Reading a nanobody interface on an OsmC family protein, edit by edit

The starting design is a nanobody, a single-domain antibody, posed against an OsmC family protein from Rheinheimera pacifica. Everything that follows, poses and outcomes alike, is a computer model's prediction of binding, not a measurement.

The target sequence is: MGIELRKSDSGTFRQTIRIRQHTLYADIAESIGGNGSAPDPHDLYDASLAACKAITVMMYAKNKNIPLEYVDLDLERDGAQEAKGLYILKVKLKFFGKLTEPDKQKLAEIAGKCPIHKLMTHSETQIITEVI
The starting binder sequence is: EVQLVESGGGLVQPGGSLRLSCAASGFTISTYFMAWFRQAPGKEREFVAESDDDGKLDYGASVVGRFTMSRDDSKNTVYLQMNSLRAEDTAVYYCAAWLFEGEAGLQNYWGQGTLVTVSS

Predicted starting complex, target first:
Amino acid sequence: MGIELRKSDSGTFRQTIRIRQHTLYADIAESIGGNGSAPDPHDLYDASLAACKAITVMMYAKNKNIPLEYVDLDLERDGAQEAKGLYILKVKLKFFGKLTEPDKQKLAEIAGKCPIHKLMTHSETQIITEVI
Amino acid sequence: EVQLVESGGGLVQPGGSLRLSCAASGFTISTYFMAWFRQAPGKEREFVAESDDDGKLDYGASVVGRFTMSRDDSKNTVYLQMNSLRAEDTAVYYCAAWLFEGEAGLQNYWGQGTLVTVSS
């Protein structure tokens, strides 16, 4: 059971993505022939990192009884050199709660240890594609 | 199978010392955060000490300066040296291991605990 992508009933490039009971959508910008009706594949890739960092930090804080209430995260993509193999994601974190400065520093370090961060920077990803 | 087994708990007088051990099996501790927590009767679990995956140490405010955590990767074991013990240190002490990998984002493993009683 994994991710299922099935025919969309709207737009030339719009895709419907099912992940268990959840539904997501993807599209591309109007400037390149889409409808701009949903995030593009790069947006989804980047958003996975943002979600992973926030969730990991929240779980760590809960485990250590650090009084973190929530996290705001802004992520900016710099993909100008993507064709040359350089893809830069700039992450800004803001932590909310009755936190000391050492708490905030530790939480920032933990955000860099989230699994998606490690997958993007330290793993060999093997992709096997078959026509059926 | 992942297991954490604590040992070294017991009865000790105020001002005394104990050394707790936590032997890990089913994984290698070198890539894990290892931690000690404690829970006194009727209280919430309290953070005691942590060693991150680079060996950097962090301590709870109630124990800093009195407790020292260490790890021995060759024996796959972490230790908690508890000095200058006080009655309020009486608790069940738990070893924990945290890994920032896999589907859950953060995987937690806990031992069954070892009782430390500080009493005259």
């Amino acid at each position: 059971m994994g991710i299922e992508l099935r025919k969309s009933d709207s737009g030339t490039f719009r895709q419907t993505i099912r992940i268990r009971q959840h539904t997501l959508y993807a599209d591309i910008a109007e400037s390149i022939g889409g409808n701009g009706s949903a995030p593009d594949p790069h947006d989804l890739y980047d958003a996975s990192l943002a979600a992973c960092k926030a969730i990991t930090v929240m779980m760590y804080a809960k485990n250590k009884n650090i009084p973190l209430e929530y996290v705001d995260l802004d992520l900016e993509r710099d993909g100008a050199q993507e064709a040359k193999g350089l893809y830069i994601l700039k992450v800004k974190l803001k932590f909310f709660g009755k936190l000391t400065e050492p708490d905030k520093q530790k939480l920032a370090e933990i955000a860099g240890k989230c699994p998606i961060h490690k997958l993007m920077t330290h793993s060999e990803t093997q992709i096997i594609t078959e026509v059926i | 199978e992942v297991q954490l087994v604590e040992s070294g708990g017991g009865l000790v007088q105020p001002g005394g010392s104990l050394r707790l051990s936590c032997a890990a099996s089913g994984f290698t501790i070198s890539t894990y955060f290892m931690a000690w927590f404690r829970q006194a009767p009727g209280k919430e679990r309290e953070f005691v000490a942590e060693s991150d995956d680079d060996g950097k140490l962090d301590y709870g405010a109630s124990v800093v300066g009195r407790f020292t955590m260490s790890r021995d990767d060759s024996k796959n074991t972490v230790y908690l040296q508890m000095n200058s013990l006080r009655a309020e240190d009486t608790a069940v002490y738990y070893c924990a291991a945290w890994l920032f990998e896999g589907e859950a984002g953060l995987q937690n493993y806990w031992g069954q605990g070892t009782l430390v009683t500080v009493s005259s």

Residues are numbered sequentially along each chain, not by an antibody scheme. The binder sits mainly on target helices, over a surface that mixes greasy patches with many lysines. From the binder's CDR3, Phe100 lies against the target's Thr56, Tyr60, Ile110 and Lys113, while Trp98 covers Tyr60, Asn63 and Lys64. Leu106 rests on Met59, and Asn108 hydrogen-bonds to Asn63. Phe33 in CDR1 adds another ring beside Tyr60, Ile110 and Lys113. CDR2 brings the charge: Glu50 and Asp58 pair with Lys64, Asp53 with Lys113, and Lys56 with Glu109. Framework residues Phe37, Arg45 and Phe47 touch the edge near Asn63, Lys64 and Asn65.

Would Gly105Leu/Asn108Leu leave the binder binding the target any differently from the starting design? Yes, more strongly, by prediction, and this candidate becomes the current lead. Gly105 only grazes the target's Thr56 and Pro115, whereas Leu105 settles against Ile55 and Pro115. At 108, a hydrogen bond to Asn63 gives way to nonpolar contact with the same residue. The added greasy surface at 105 may help, though the two edits are not separated.

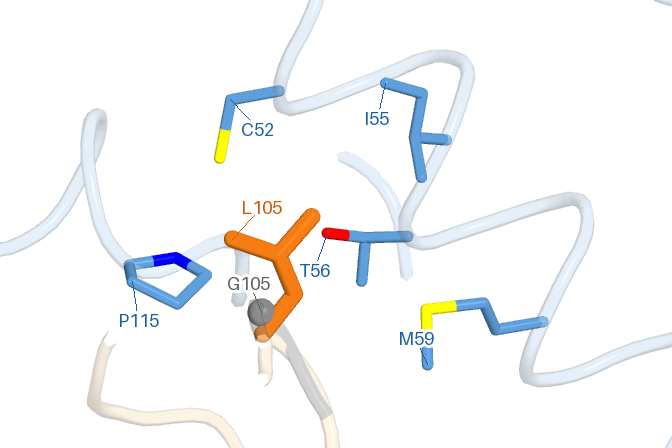
Close-up of Gly105Leu, with the old side chain in gray, the new one in orange and the target's Cys52, Ile55, Thr56, Met59 and Pro115 in blue. Only one of the repeated predictions is pictured each time, with dashes for its possible hydrogen bonds; only those that persist from model to model count as bonds in the text.

Is there any predicted binding penalty from Phe100Asp/Leu106Ile? Yes, a penalty, so the current lead stays. Phe100 had covered Thr56, Tyr60, Ile110 and Lys113, with its backbone hydrogen-bonded to Lys118; Asp100 keeps none of that and sits against Pro115 instead. Ile106 makes only slight contact with Thr56 and Met59, where Leu106 had lain on Met59 and Tyr60. A small charged group probably cannot replace a broad aromatic one on this greasy patch.

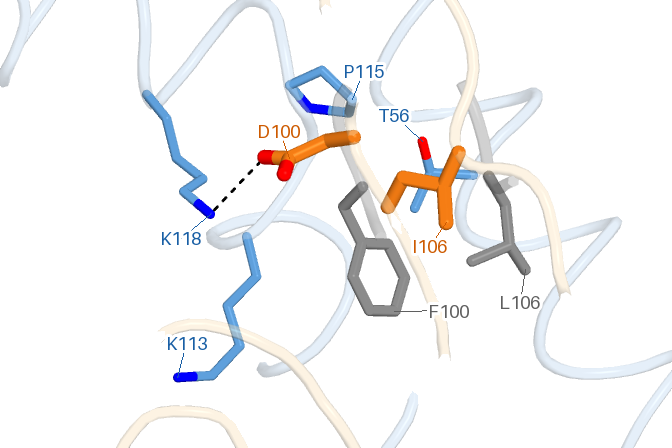
Close-up of Phe100Asp/Leu106Ile, with the old binder laid onto the new pose, near the target's Thr56, Lys113, Pro115 and Lys118.

How would you classify the effect of Phe100Tyr/Leu105Ile on predicted binding: increased, decreased or unchanged? Decreased, and the lead is kept. Tyr100 holds on to Thr56 and the backbone hydrogen bond to Lys118, but loses Tyr60, Ile110 and Lys113. Ile105 keeps Ile55 and Pro115 and even adds Met59, while Leu106 loses Tyr60. The likelier weak point is therefore the reduced packing around 100, although the pair was not split.

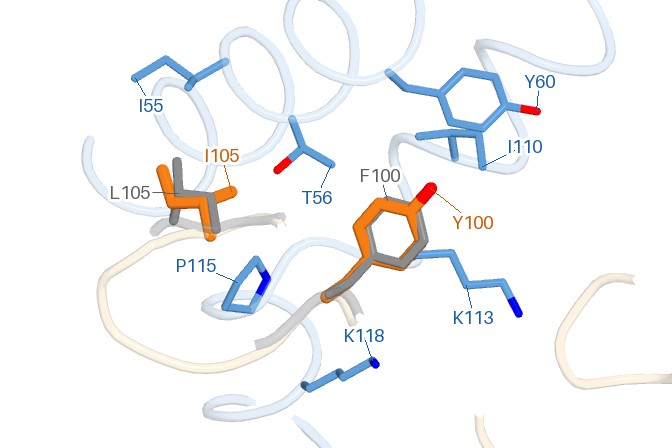
Close-up of Phe100Tyr/Leu105Ile, with the target's Ile55, Thr56, Tyr60, Ile110, Lys113, Pro115 and Lys118.

Would Phe33Asp/Phe100Met/Leu106Arg leave the binder binding any differently from the current lead? Yes, far more weakly, in the model's estimate; the lead stands. In that lead, Phe33 lies against Ile110 and Lys113, Phe100 covers its four-residue patch, and Leu106 rests on Met59 and Tyr60. The candidate has no pose reliable enough to show what replaces these contacts. Putting charge at 33 and 106, where nonpolar side chains had packed, is a plausible cause.

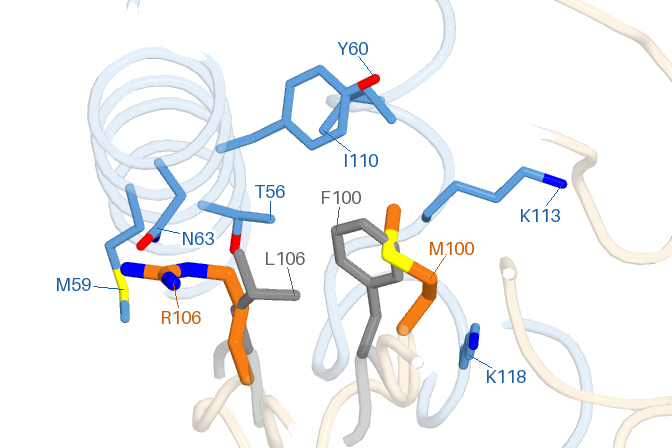
Close-up of Phe100Met/Leu106Arg, with the variant laid onto the earlier design's pose, near the target's Thr56, Met59, Tyr60, Asn63, Ile110, Lys113 and Lys118.

Does Asp53Asn/Ala104Tyr/Asn108 restored from Leu108, that is Leu108Asn, carry any predicted binding penalty? Yes, a penalty, and the candidate is set aside. Asp53 forms a salt bridge with the target's Lys113; Asn53 can still hydrogen-bond to it, but without the negative charge. Tyr104 touches Met59 as lightly as Ala104 did, despite its size, and Asn108 has a weaker hold on Asn63 than Leu108. Losing charge attraction at 53 may contribute.

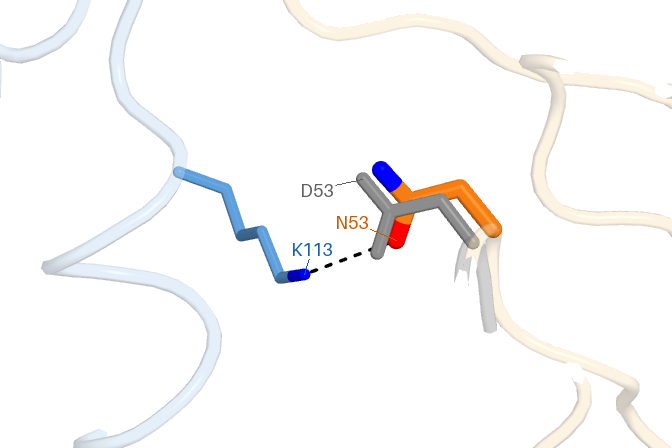
Close-up of Asp53Asn beside the target's Lys113.

Should the effect of Phe100Ile/Leu106Val on predicted binding be called increased, decreased or unchanged? Decreased; the lead remains as it was. Ile100 stays on Ile110 and keeps the backbone hydrogen bond to Lys118, but gives up Thr56, Tyr60 and Lys113. Val106 keeps Met59 and exchanges Tyr60 for Thr56. Ile100 is greasy too, so the loss may reflect its smaller, non-aromatic surface.

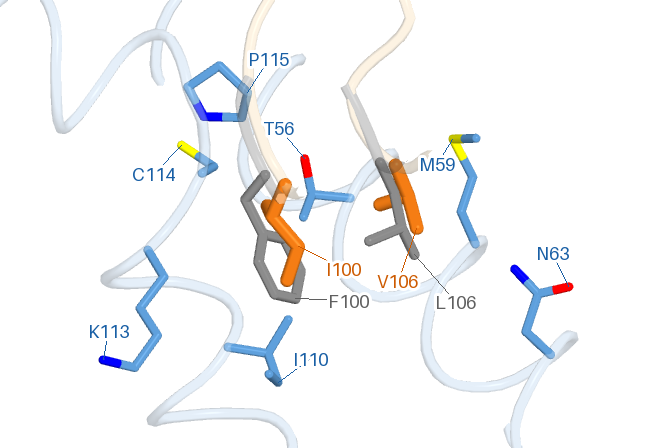
Close-up of Phe100Ile/Leu106Val, with the target's Thr56, Met59, Asn63, Ile110, Lys113, Cys114 and Pro115.

Would Asp58Arg/Leu106Gly change how the binder is expected to bind, compared with the current lead? Yes, it would bind far more weakly, and the lead is unchanged. Asp58 pairs with the target's Lys64 and also lies against Lys106, while Leu106 covers Met59 and Tyr60. The new pose is too uncertain to read contacts from. Still, Arg58 would bring positive charge towards lysines, and Gly106 has no side chain to pack, so either could hurt.

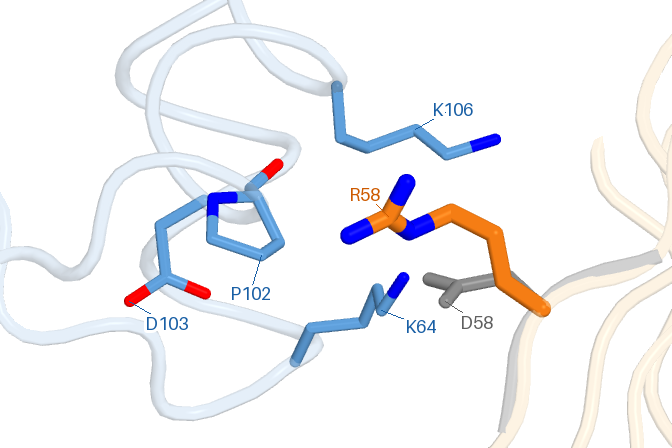
Close-up of Asp58Arg, with the variant laid onto the earlier design's pose, near the target's Lys64, Pro102, Asp103 and Lys106.

Any predicted cost to binding from Phe100Tyr/Glu101Arg? Yes, there is one, and the candidate is not carried forward. Tyr100 now sits on Pro115 instead of the patch Phe100 covered. Glu101 had only brushed Pro115, and Arg101 finds no lasting partner. Nearby, Trp98 loses Lys64 and Leu106 loses both Met59 and Tyr60. The broad loss of packing fits the weaker prediction, without showing which edit sets it off.

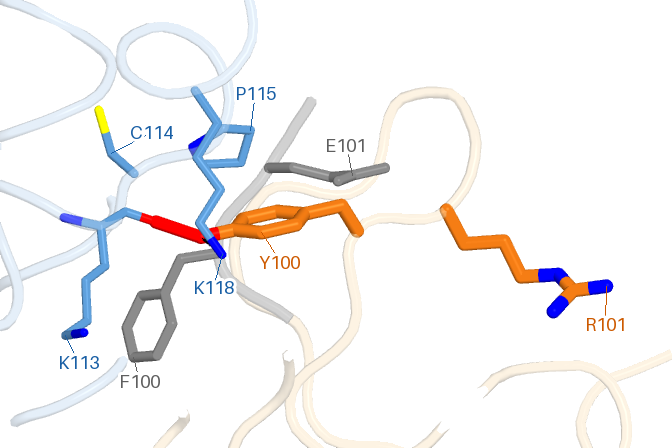
Close-up of Phe100Tyr/Glu101Arg, with the old binder laid onto the new pose, near the target's Lys113, Cys114, Pro115 and Lys118.

How does Phe100Tyr/Gly102Trp/Leu108Ile classify for predicted binding: increased, decreased or unchanged? Decreased, so the lead holds. Tyr100 touches Thr56, Lys113 and Pro115 but misses Tyr60 and Ile110. The large Trp102 gains no more than Gly102's faint contact with Pro115, and Ile108 meets Asn63 only lightly. Asp52 gains a salt bridge with Lys113, yet Trp98 loses Tyr60, Asn63 and Lys64. That lost aromatic packing may outweigh the new charge pair.

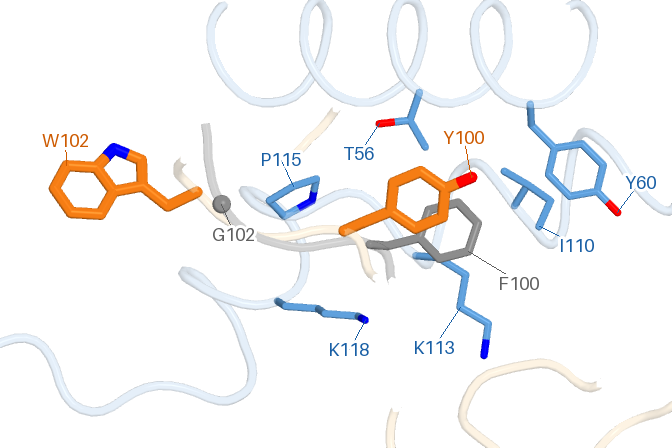
Close-up of Phe100Tyr/Gly102Trp, with the target's Thr56, Tyr60, Ile110, Lys113, Pro115 and Lys118.

Would Glu103Arg/Leu106Ala leave the binder binding any differently from the current lead? Yes, more strongly, the model predicts, and this candidate becomes the current lead. Ala106 keeps Met59 and Tyr60, adds Thr56, and its backbone hydrogen-bonds to Asn63. Glu103 had no steady partner; Arg103 lies near the target's Arg20, a like charge that offers no obvious benefit. Lys56 also loses its salt bridge with Glu109, and Phe100 loses Tyr60. The closer fit at 106 may help, but the contacts explain the gain only in part.

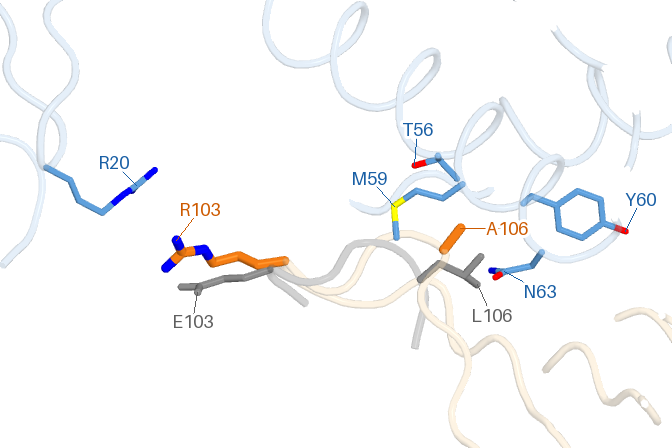
Close-up of Leu106Ala/Glu103Arg, with the target's Arg20, Thr56, Met59, Tyr60 and Asn63.

Is a predicted binding penalty attached to Ala104Gly/Gln107Leu? Yes, a large one, and the new lead stays in place. Gly104 grazes Met59 just as Ala104 did, while Leu107 loses the faint contact Gln107 had there. Phe100 loses Ile110. Other changes look favorable: Phe33 reaches Tyr60, Asp53 pairs with Lys118, and Asp54 pairs with Lys113. The contacts do not account for so large a drop.

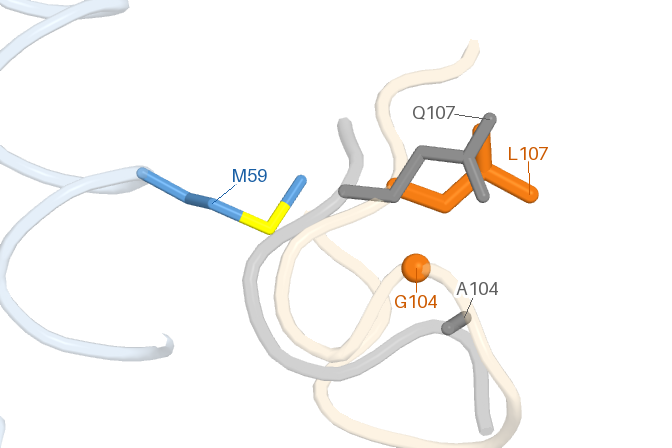
Close-up of Ala104Gly/Gln107Leu near the target's Met59.

Would you class the effect of Ala104Pro/Leu108Ser on predicted binding as increased, decreased or unchanged? Decreased, and by a wide margin; the lead is retained. Pro104 drops the light contact with Met59, and Ser108 only skims Asn63, where Leu108 had packed. Phe33 gains Tyr60, Phe37 gains Lys64, and Asp53 gains a salt bridge with Lys118, but Phe100 lets go of Ile110 and Lys113. Less packing by Phe100 may be part of the cost.

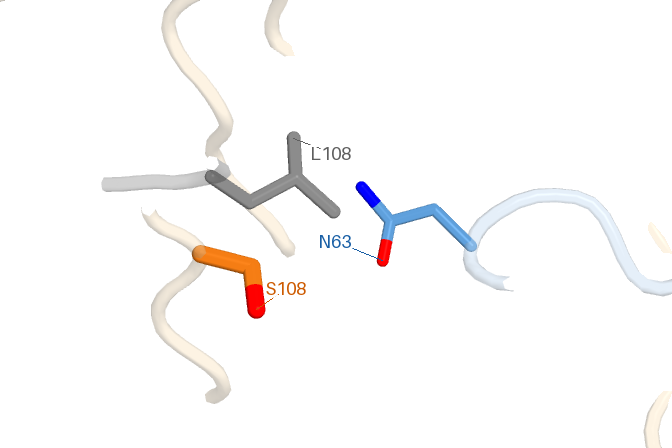
Close-up of Leu108Ser beside the target's Asn63.

Would Phe33Gln/Asp53Tyr make the binder bind any differently, by prediction, from the current lead? Yes, more weakly, so it goes no further. Gln33 replaces packing on Ile110 and Lys113 with a hydrogen bond to Lys113. Tyr53 merely brushes Lys113, ending Asp53's salt bridge, though it also removes a like charge near Glu109. Lys56 regains Glu109, Phe100 regains Tyr60, and Gln107 reaches Met59. Those gains evidently do not compensate; the lost charge pair at 53 is one likely reason.

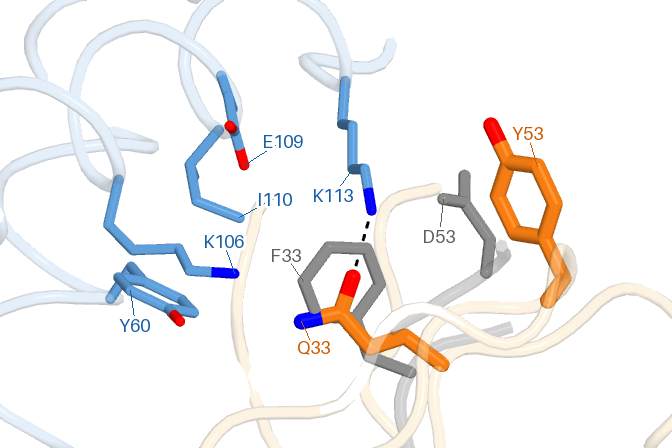
Close-up of Phe33Gln/Asp53Tyr, with the target's Tyr60, Lys106, Glu109, Ile110 and Lys113.

Any predicted binding penalty from Glu50Leu/Asp53Glu/Phe100Tyr? Yes, a large penalty, and the lead does not move. Glu50 hydrogen-bonds to Tyr60 and forms salt bridges with Lys64 and Lys106; Asp53 pairs with Lys113; Phe100 covers Thr56, Ile110 and Lys113. No trustworthy pose shows their replacements. Leu50 cannot form those charge pairs, a plausible contributor, whereas Glu53 keeps its negative charge, so its share is unclear.

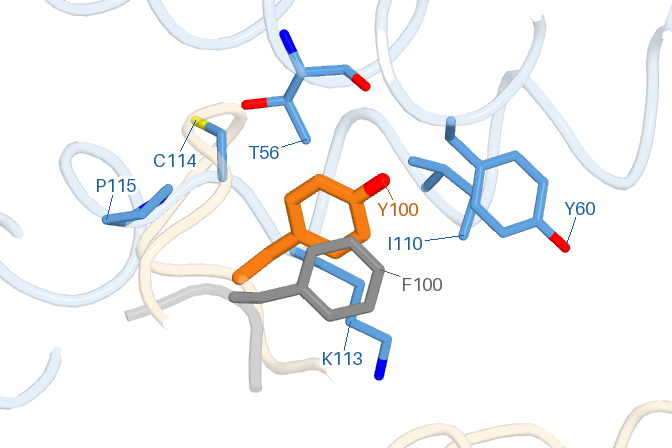
Close-up of Phe100Tyr, with the variant laid onto the earlier design's pose, near the target's Thr56, Tyr60, Ile110, Lys113, Cys114 and Pro115.

What is the effect of Ile29Ser/Tyr32Asn/Asp52Glu on predicted binding: increased, decreased or unchanged? Increased, and this candidate becomes the current lead. Residues 29 and 32 have no steady target contact before or after. Asp52 had only a like charge, Glu109, nearby; Glu52 remains close to it but gains a salt bridge with Lys106. Asp58 also pairs with Lys106, and Phe33 reaches Tyr60. The added charge pairing is a reasonable explanation, though the three edits arrive together.

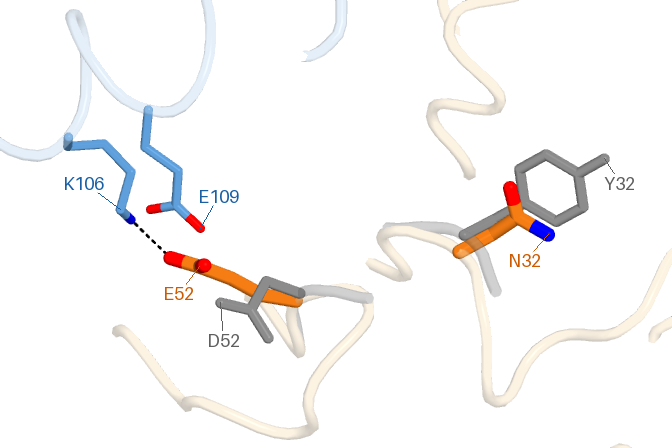
Close-up of Asp52Glu/Tyr32Asn, with the target's Lys106 and Glu109.

That last candidate is the overall best, predicted to bind far better than the starting design, with a moderately confident interface. It carries Ile29Ser, Tyr32Asn, Asp52Glu, Glu103Arg, Gly105Leu, Leu106Ala and Asn108Leu.

The final binder sequence is: EVQLVESGGGLVQPGGSLRLSCAASGFTSSTNFMAWFRQAPGKEREFVAESEDDGKLDYGASVVGRFTMSRDDSKNTVYLQMNSLRAEDTAVYYCAAWLFEGRALAQLYWGQGTLVTVSS

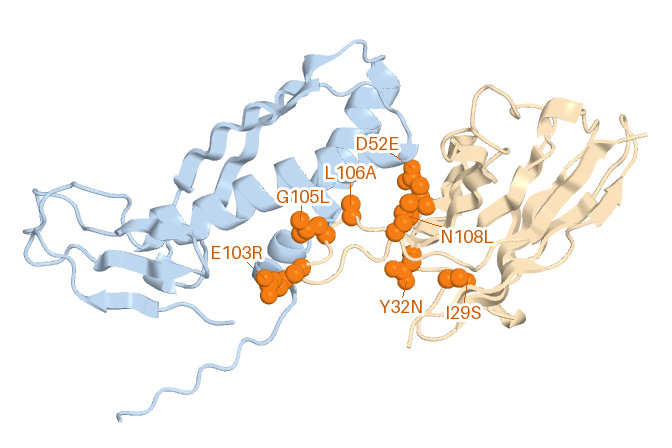
The whole final complex, with the target in pale blue, the binder in pale orange, and the side chains that differ from the start as orange spheres.

What does this target want from a binder? The predictions favor an aromatic, nonpolar core set among negative charges. Position 100 is the most tested: Asp, Tyr, Met and Ile all appear only in weakened candidates, always with other edits, so keeping Phe against Thr56, Ile110 and Lys113 is the safer choice. Phe33 suits the neighboring surface, and both sets replacing it with a polar or charged residue fare worse. Trp98, never edited, spans Tyr60, Asn63 and Lys64 and seems worth protecting.

Around this core, the lysines favor acids: Glu50 for Lys64 and Lys106, Glu52 for Lys106, Asp53 for Lys113, and Asp58 for Lys64 and Lys106. Neutral replacements at 50 and 53, and a positive one at 58, occur only in losing sets. Even Asp53Glu does, so charge alone may not be enough there.

Leu105 suits the greasy pocket of Ile55, Met59 and Pro115. Small Ala106 fits beside Thr56, Met59 and Tyr60, while Ile, Val, Gly and Arg at 106 appear only in weakened sets. Leu108 is favored beside Asn63 over Asn, Ile or Ser, again with companion edits clouding the verdict. Position 104 is best left as Ala, since sets with Tyr, Gly or Pro all lose. Arg103 is compatible with the best design, but its nearness to Arg20 gives no clear reason to credit it.